# Substitutions in an antibody Fv against a plant SDR oxidoreductase

A lone tyrosine, set in a helix, stands out at this site among the valines and other aliphatic residues nearby. The target is an SDR family NAD(P)-dependent oxidoreductase from Pentapetalae, possibly just one domain of it. All structures and binding outcomes here were computed, and none came from an assay.

Target sequence: MKCKIPIKSRHVFITGGSSGIGLALAHQAASEGARVSILARSIDKLEEARNYIQLSTGVDVAVFAADVRDYDAVSKAVEDAGPIDVLVVNQGVFVPGSWRSRD

Starting Fv: VH: QVQLVESGGGVVQPGRSLRLSCAASGFTLDNSRIHWVRQAPGKGLEWVAVMNTVLGTIDYVDSVKGRFTISRDNSKNTLYLQMNRLRAEDTAVYYCARGKILLIVNGGYDDDDDKPVWGQGTTVTVSS VL: DIQMTQSPSSLSASVGDRVTITCRASQGISDYLGWYQQKPGKAPKRLIYAADDLESGVPSRFSGSGSGTEFTLTISSVQPEDFVTYYCLQTYRNPETFGGGTKVEIK

Backbone model:
């Protein structure tokens, strides 16, 4: 899936962004001039993704090691990441108005 | 078409409480960063608080932490700012403002205009 | 917190003048800066987002520039309706912070 939305200078926050489709989206967003943050459970995969994107696009990507079901960790990550303009959810069922989604 | 309307301002004594409302029409609050911004008489703008309605996260400027609380009522499409233990320095016009969050889930997204929306403001005066 | 230092706090200009307003951030904010106009008794209106992108419906005499820590709003030829107050806002981290404002006055 290609993003057709103007994302230059927007803050794109991607859950599941350290591998697969999420990583591909993070890479594309960085190449189009977005500020990119990725959240995933594995810090090792996050650092690999960060390094890959920086080498290929020259863009630093913020990484956040957290489980999306852990509200306190997600809340801290969002605080540290700054205001979010585009949120990409690559995990589970999402219930509008609350991050505390069911599995 | 999209609109925010603040209400609930008034004159109160220090130490008392007020609840401000920010009612949305033309959009639902579900995909938004909703901010409270205030402006004391003759002064500049001050960011007060924000709710990210997608993630449910809330943040406040330090001067109001522990005294002000954001909540919302989805059935009324309204965000609230509960202001407790009011002080003279809280005297201001209070604006709510909306920034759209583009939410992408399984390739689906909302393609509405992302221009920010501001309410007209509601005045809070805290004096003896 | 990120402090925004806006200058000047006021300036005088004649219709047709070029006006320049600056904001300096206490740390790097990339291009996460907006410029707002506020007429007396009204809510602020965004003119510029992402440091240099013009909001739809805003006259082309307004332009923004800068990134990182130093940013400029320029009005290429000031019109009678432009003699109002302008604010910058950093949107890089919470709390978002406004500059102190610049009142543009008729000479």
């Amino acid at each position: 899936m290609k993003c057709k939305i103007p994302i230059k200078s927007r803050h794109v926050f991607i859950t599941g962004g350290s591998s697969g489709i999420g990583l591909a989206l993070a890479h594309q967003a960085a190449s189009e001039g977005a500020r990119v943050s990725i959240l995933a459970r594995s810090i090792d995969k996050l650092e690999e993704a960060r390094n890959y994107i920086q080498l290929s696009t020259g863009v630093d990507v913020a990484v956040f090691a957290a489980d999306v079901r852990d509200y306190d960790a997600v809340s801290k990550a969002v605080e540290d990441a700054g205001p979010i303009d585009v949120l990409v959810v690559n995990q589970g069922v999402f219930v509008p108005g609350s991050w505390r989604s069911r599995d | 078409q999209v609109q925010l309307v603040e209400s609930g301002g008034g004159v109160v004594q220090p130490g008392r409480s007020l609840r401000l409302s920010c009612a949305a029409s033309g959009f639902t609050l579900d995909n938004s960063r909703i901010h409270w911004v205030r402006q004391a008489p003759g002064k500049g703008l001050e960011w007060v608080a924000v709710m990210n309605t997608v993630l449910g996260t809330i943040d406040y400027v330090d001067s109001v932490k522990g005294r002000f609380t954001i909540s919302r009522d989805n059935s009324k499409n309204t965000l609230y700012l509960q202001m407790n233990r009011l002080r003279a320095e809280d005297t201001a016009v209070y604006y709510c403002a909306r920034g759209k969050i583009l939410l992408i889930v399984n390739g689906g997204y909302d393609d509405d205009d992302d221009k920010p929306v501001w309410g007209q403001g509601t005045t809070v005066t805290v004096s003896s | 917190d990120i402090q925004m230092t806006q200058s000047p706090s006021s300036l005088s200009a004649s219709v047709g003048d070029r006006v320049t307003i600056t904001c300096r951030a206490s740390q790097g904010i990339s291009d996460y800066l907006g410029w707002y106009q506020q007429k007396p008794g009204k809510a602020p209106k965004r003119l510029i987002y992402a440091a240099d992108d013009l909001e739809s419906g805003v006259p082309s005499r307004f332009s923004g520039s800068g990134s990182g820590t130093e940013f400029t709003l320029t009005i290429s030829s000031v019109q009678p309706e432009d003699f109002v107050t302008y604010y910058c806002l950093q949107t890089y981290r919470n709390p978002e912070t406004f500059g102190g404002g610049t009142k543009v006055e008729i000479k």

Numbering runs sequentially along each chain and follows no antibody scheme. Heavy and light residues belong to the binder. The starting design, which could not be placed confidently on the target, served as the first lead.

## 1. Heavy Ile104→Val, Tyr109→His, Asp114→Gly; light Tyr32→Gly

This mutant altered three CDR-H3 residues and one in CDR-L1, none with assignable contacts. Together the substitutions were predicted to be harmless but no help. The pose remained uncertain, and the starting design stayed.

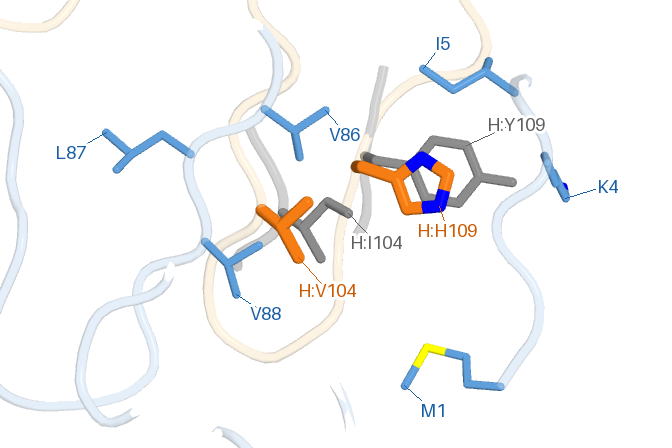
Heavy Ile104→Val and Tyr109→His near target Ile5, Val86 and Val88, with old side chains gray, new ones orange and target residues blue. Here and below, any dashes link polar atoms that lie close in one sampled model; the text goes by what most predictions agree on, which may be fewer bonds.

## 2. Heavy Leu102→Val

A CDR-H3 leucine with no established partner was shortened. Predicted stability hardly moved, and the mutant was set aside. It still had no reliable pose, so it said little about this position's needs.

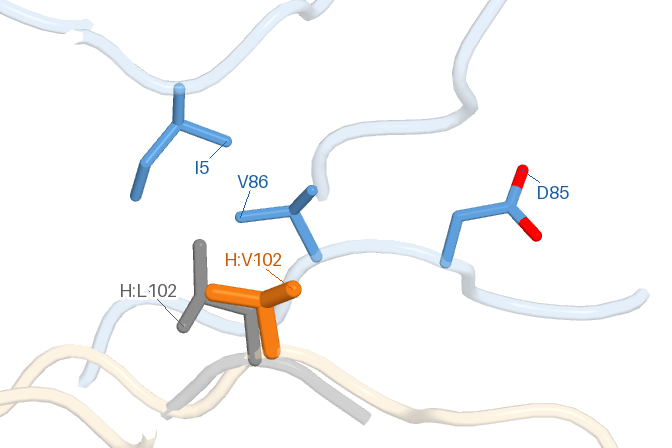
Heavy Leu102→Val near target Ile5, Asp85 and Val86.

## 3. Heavy Leu103→Asn; light Asp52→Gly

A CDR-H3 leucine became polar and CDR-L2 lost an aspartate, neither having defined contacts. The pair was predicted to be harmful and was dropped. With no dependable model, the cause could not be traced.

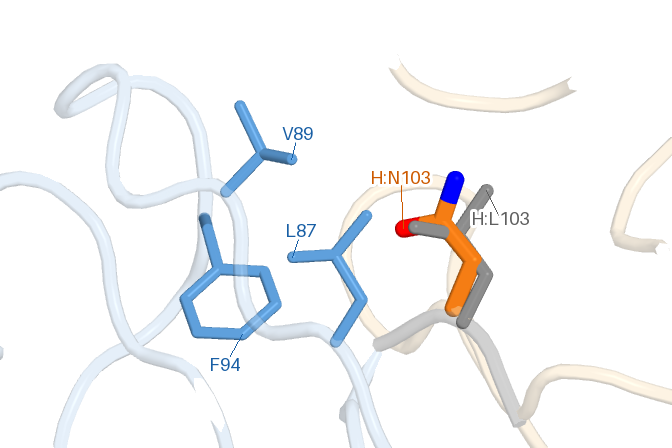
Heavy Leu103→Asn near target Leu87, Val89 and Phe94.

## 4. Heavy Arg33→Ser

This substitution removed a CDR-H1 charge whose partners were unknown. It was predicted to be neutral, and the Fv still lacked a settled position. Arginine was retained.

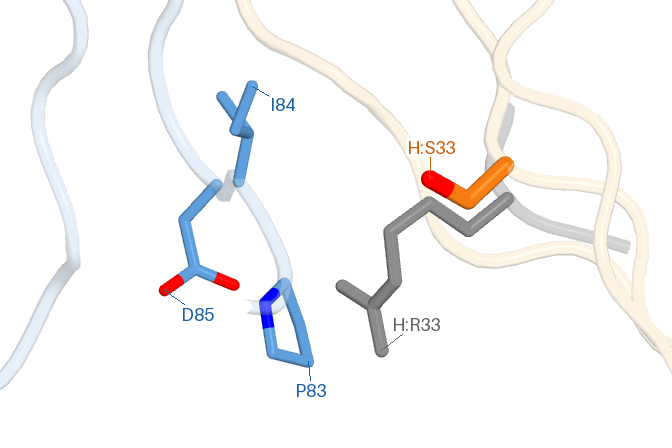
Heavy Arg33→Ser near target Pro83, Ile84 and Asp85.

## 5. Heavy Leu55→Phe

A CDR-H2 leucine, also without assigned contacts, became aromatic. The change was predicted to stabilize the complex, and the mutant became the current lead.

A confident pose emerged, with heavy Phe55 against target Val74, Val78, Leu87 and Trp99 and a backbone hydrogen bond linking it to target Tyr71. The larger ring probably helped anchor the Fv on this hydrophobic patch.

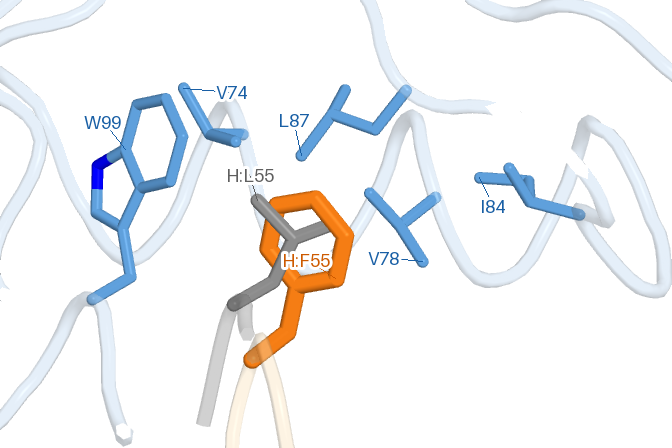
Heavy Leu55→Phe with target Val74, Val78, Leu87 and Trp99.

## 6. Heavy Phe55→Gly, Ile104→Thr; light Tyr49→Trp, Tyr92→Trp

Heavy Phe55 occupied the patch just described. Heavy Ile104 lay against target Val86 and Val88, pairing its backbone with target Leu87 and Val89. Light Tyr49, in the framework, grazed target Arg10, and light Tyr92 in CDR-L3 met target Arg35 through packing and a backbone hydrogen bond.

The combination was predicted to be very harmful and was discarded. The pose became uncertain, plausibly through lost hydrophobic surface on the heavy chain, though no substitution was isolated.

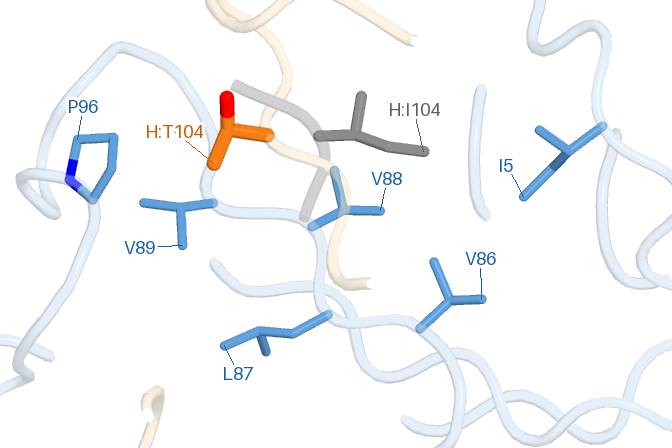
Heavy Ile104→Thr with target Val86, Leu87, Val88 and Val89.

## 7. Heavy Asp114→Phe

In CDR-H3, heavy Asp114 formed a salt bridge with target Arg10. Replacing it was predicted to be helpful, and this mutant took over as the current lead.

The ring rested on target Arg10, Asp85 and Val86. The pose shifted, costing light Tyr32 its contact with target Ser9 and light Tyr92 its hydrogen bond to target Arg35. Burying surface, and removing an acid near target Asp85, may have outweighed the salt bridge.

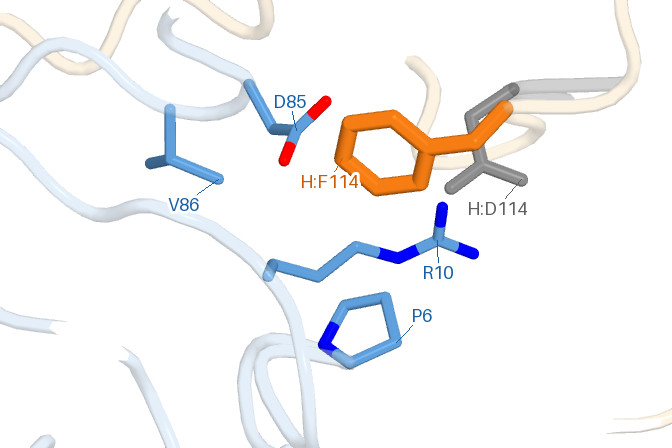
Heavy Asp114→Phe with target Arg10, Asp85 and Val86.

## 8. Heavy Asn31→Ser

This CDR-H1 asparagine had no persistent target contact. The substitution was predicted to be harmless, without a gain, and was not kept. Serine found no steady partner either. Elsewhere, heavy Arg72 hydrogen-bonded to the backbone of target Gly97 and heavy Leu103 reached target Pro96, to no evident benefit.

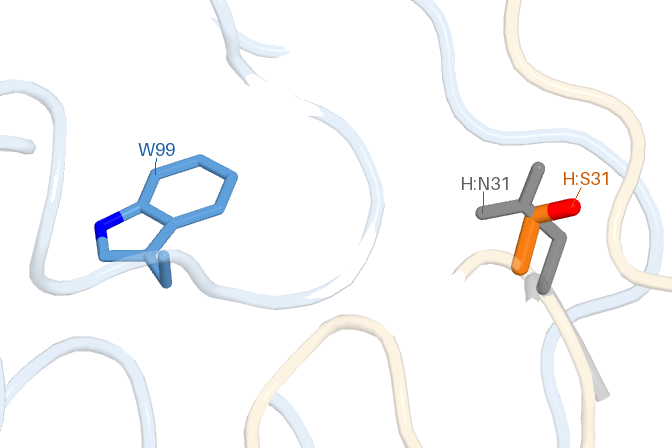
Heavy Asn31→Ser near target Trp99.

## 9. Heavy Leu103→Phe

Heavy Leu103 sat against target Leu87. Enlarging it was predicted to destabilize the complex severely, so leucine stayed.

Phenylalanine touched target Leu87, Val89, Val95 and Pro96, and the light-chain contacts lost in mutant 7 returned. These contacts did not explain the result, although the ring may have been too bulky to sit comfortably.

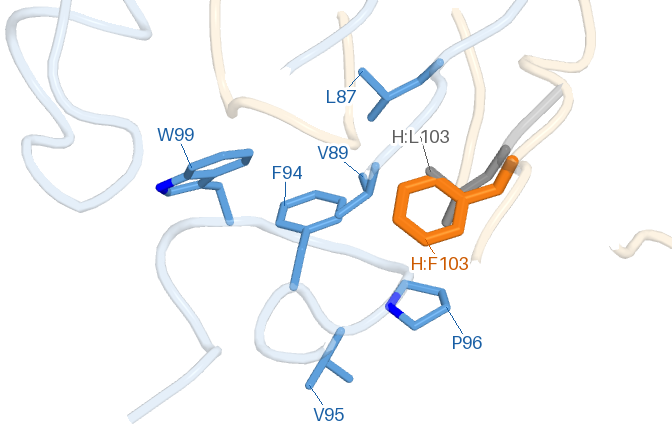
Heavy Leu103→Phe with target Leu87, Val89, Val95 and Pro96.

## 10. Heavy Leu102→Ser

Heavy Leu102 covered target Val86 and made backbone-to-backbone hydrogen bonds with target Asp85 and Leu87. Serine was predicted to be very harmful and was rejected.

The same contacts persisted, and heavy Tyr109 gained one with target Cys3. A small polar side chain probably shielded the valine and the paired backbones less well. Valine at this position had been neutral, but it was still hydrophobic and was tested without a settled pose.

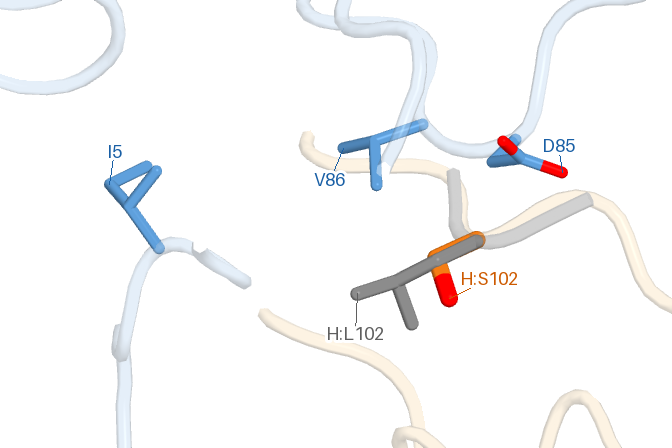
Heavy Leu102→Ser with target Asp85 and Val86.

## 11. Heavy Tyr109→Lys, Phe114→Lys

Heavy Tyr109 leaned on target Ile5, and heavy Phe114 on target Arg10, Asp85 and Val86. The double lysine mutant was predicted to destabilize the complex greatly and went no further. No reliable pose remained. Lost ring packing and added positive charge near the target's basic amino-terminal segment were both plausible causes.

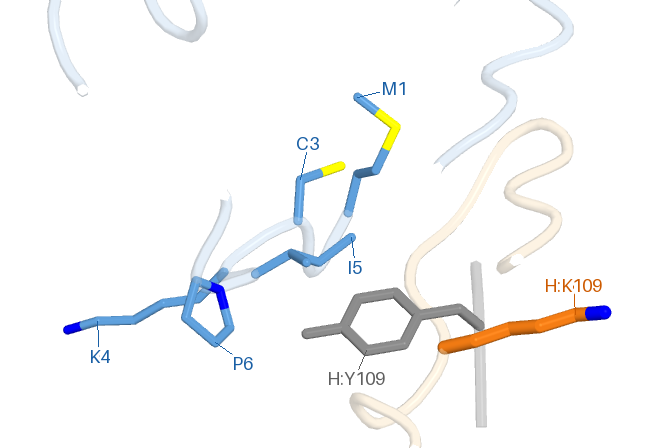
Heavy Tyr109→Lys with target Lys4, Ile5 and Pro6.

## 12. Heavy Phe55→Leu, Leu102→Pro, Ile104→Pro; light Thr91→Asp

Heavy Phe55 contacted target Val74, Val78 and Leu87, while heavy Leu102 and Ile104 paired with the target backbone from Asp85 to Val89. Light Thr91 in CDR-L3 brushed target Pro83.

Predicted to be severely harmful, the set was abandoned. The Fv could no longer be placed. Proline has no amide hydrogen to donate, so broken strand pairing was a likely, though unisolated, cause.

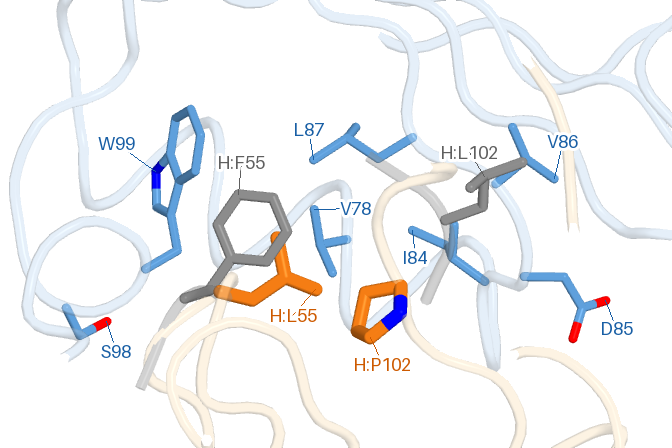
Heavy Phe55→Leu and Leu102→Pro, overlaid on the earlier design's pose, with target Val78, Asp85, Val86 and Leu87.

## 13. Light Tyr32→Leu, Thr91→Glu, Tyr92→Arg, Arg93→Trp

Both light tyrosines lay against target Arg35, with light Tyr32 also hydrogen-bonding to it. Light Thr91 and Arg93 only skimmed target Pro83. A large destabilization was predicted, and the current lead stood.

The pose lost its definition. Tyrosine rings suit an arginine's flat, charged group, so their removal may have mattered, but the four effects could not be separated.

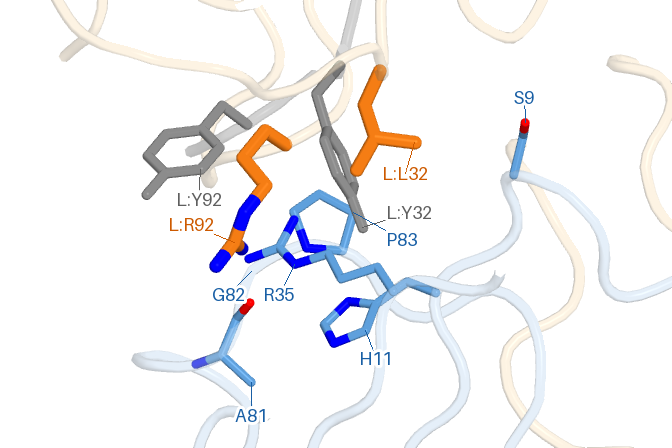
Light Tyr32→Leu and Tyr92→Arg, overlaid on the earlier design's pose, with target His11, Arg35 and Pro83.

## 14. Heavy Leu102→Thr, Val105→Glu

These CDR-H3 residues packed against the target strand, heavy Leu102 at Val86 and heavy Val105 at Val89. The pair was predicted to be very harmful and was not adopted.

Threonine kept the backbone bonds and touched target Ile5 and Val86, while glutamate stayed on target Val89. The pose shifted, ending a close approach between light Arg46 and target Arg10. As with serine, polar groups probably suited this nonpolar strand poorly.

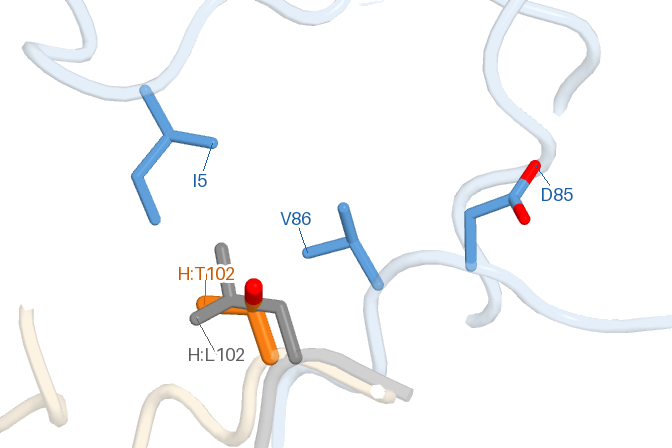
Heavy Leu102→Thr with target Ile5, Asp85 and Val86.

## 15. Heavy Gly108→Val, Asp112→Leu

Within CDR-H3, heavy Gly108 had no regular partner and heavy Asp112 made only slight contact with target Pro6. Together the substitutions were predicted to stabilize the complex, and both entered the current lead.

Leucine settled on target Ile5 and Pro6, and heavy Asn106 gained backbone pairing with target Val89. Valine made no steady contact but may have stiffened the loop. Either substitution could have contributed.

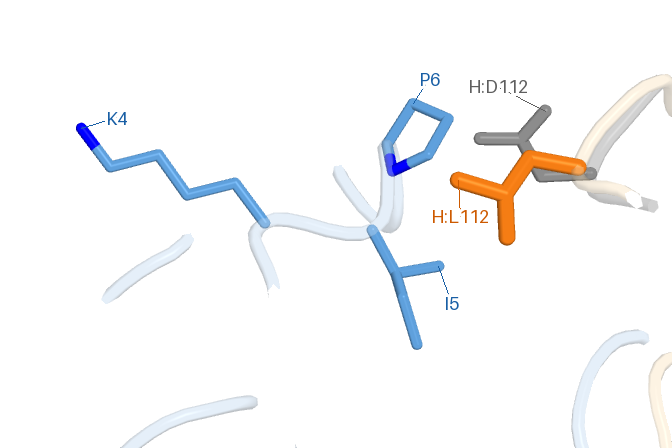
Heavy Asp112→Leu with target Lys4, Ile5 and Pro6.

## 16. Heavy Phe55→Leu; light Ser30→Arg, Tyr49→Glu, Glu96→Tyr

Heavy Phe55 touched target Val78, Ile84 and Leu87 and had its backbone hydrogen bond with target Tyr71. Light Tyr49 rested on target Arg10, whereas light Ser30 (CDR-L1) and Glu96 (CDR-L3) had no lasting contacts. This mutant was predicted to be helpful and became the current lead.

Light Glu49 formed a salt bridge with target Arg10, and light Tyr96 packed against target Pro83. Heavy Leu55 kept the target Tyr71 and Val78 contacts, so the ring was dispensable in this setting. Light Arg46 no longer crowded target Arg10, but light Arg30 approached the like-charged target Arg35, and heavy Asp30 lost a salt bridge with target Arg102. The gains presumably outweighed the costs, with credit belonging to the set.

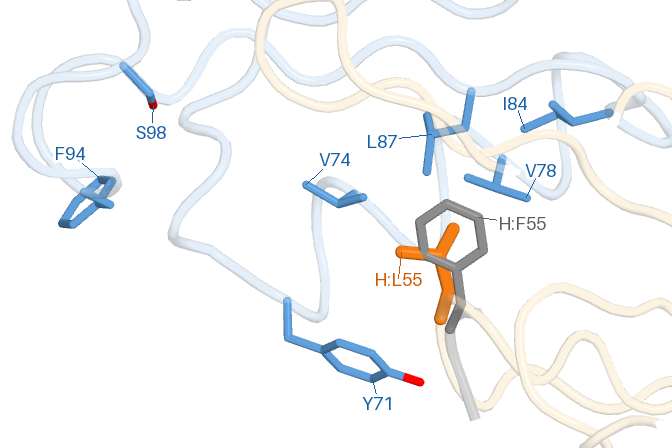
Heavy Phe55→Leu with target Tyr71, Val78, Ile84 and Leu87.

## 17. Heavy Arg33→Gly, Gly107→Pro

Heavy Arg33 formed a salt bridge with target Asp85 and hydrogen-bonded to the backbone of target Ile84. Heavy Gly107 in CDR-H3 had no consistent contact. The prediction was strongly destabilizing, and neither substitution was kept.

No trustworthy pose survived. Arginine had been replaceable in the unplaced starting design, but might have mattered once it had partners. Alternatively, proline may have distorted the loop.

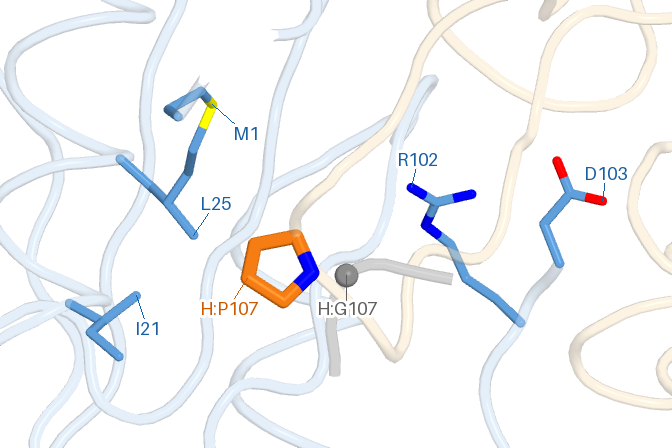
Heavy Gly107→Pro near target Ile21, Leu25 and Arg102.

## 18. Heavy Gly56→Arg, Ile104→Lys

Heavy Gly56 in CDR-H2 just reached target Tyr71, and heavy Ile104 held its backbone pairing while covering target Val86 and Val88. The mutant was predicted to be very harmful and was rejected. Its placement became uncertain, perhaps because lysine brought charge among the valines or because arginine crowded the helix.

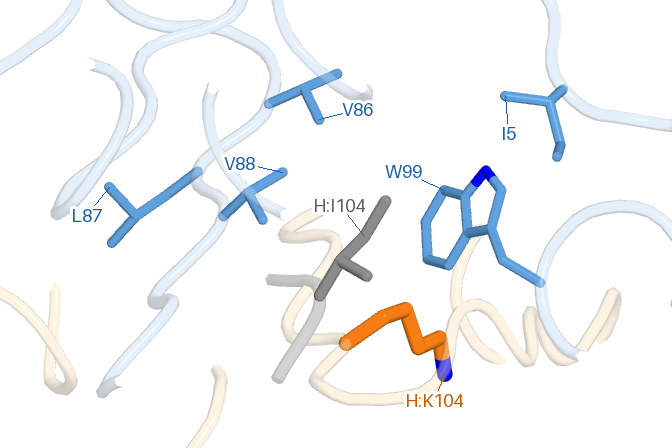
Heavy Ile104→Lys with target Val86, Leu87 and Val88.

## What the predictions favor

Mutant 16 was the best overall, with a confident modelled interface and far greater predicted stability than the start. It carried heavy Gly108→Val, Asp112→Leu and Asp114→Phe, and light Ser30→Arg, Tyr49→Glu and Glu96→Tyr. Heavy position 55 had returned to leucine.

Final Fv: VH: QVQLVESGGGVVQPGRSLRLSCAASGFTLDNSRIHWVRQAPGKGLEWVAVMNTVLGTIDYVDSVKGRFTISRDNSKNTLYLQMNRLRAEDTAVYYCARGKILLIVNGVYDDLDFKPVWGQGTTVTVSS VL: DIQMTQSPSSLSASVGDRVTITCRASQGIRDYLGWYQQKPGKAPKRLIEAADDLESGVPSRFSGSGSGTEFTLTISSVQPEDFVTYYCLQTYRNPYTFGGGTKVEIK

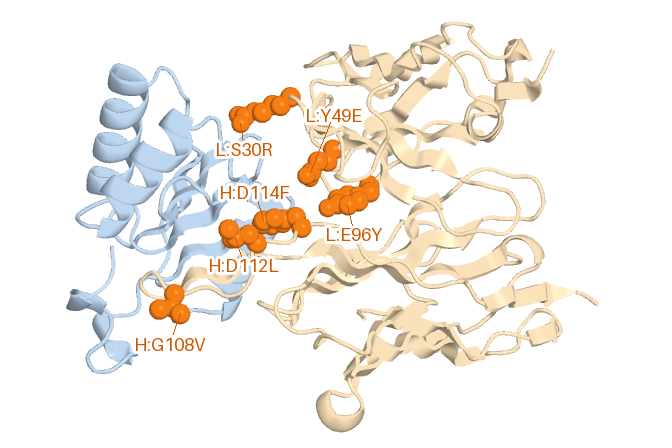
The final complex, with the target pale blue, the binder pale orange and side chains that differ from the start as orange spheres.

The predictions favored a CDR-H3 that paired its backbone with target Asp85, Leu87 and Val89, using aliphatic side chains at heavy 102 to 104. Nonpolar or aromatic residues at heavy 109, 112 and 114 covered target Ile5, Pro6 and Arg10. Leucine or phenylalanine at heavy 55 suited the helix at target Val78.

Around this core, the best model placed heavy Arg33 at target Asp85, light Glu49 at target Arg10, light Tyr32 and Tyr92 at target Arg35, and light Tyr96 at target Pro83. Support for these came from contacts and combined substitutions. Light Arg30 and Arg93 remained near target Arg35, a possible source of repulsion.

The predictions argued against serine at heavy 102 and phenylalanine at heavy 103. Less directly, they disfavored proline or charge along the pairing strand, lysines at heavy 109 and 114, and loss of the tyrosines beside target Arg35.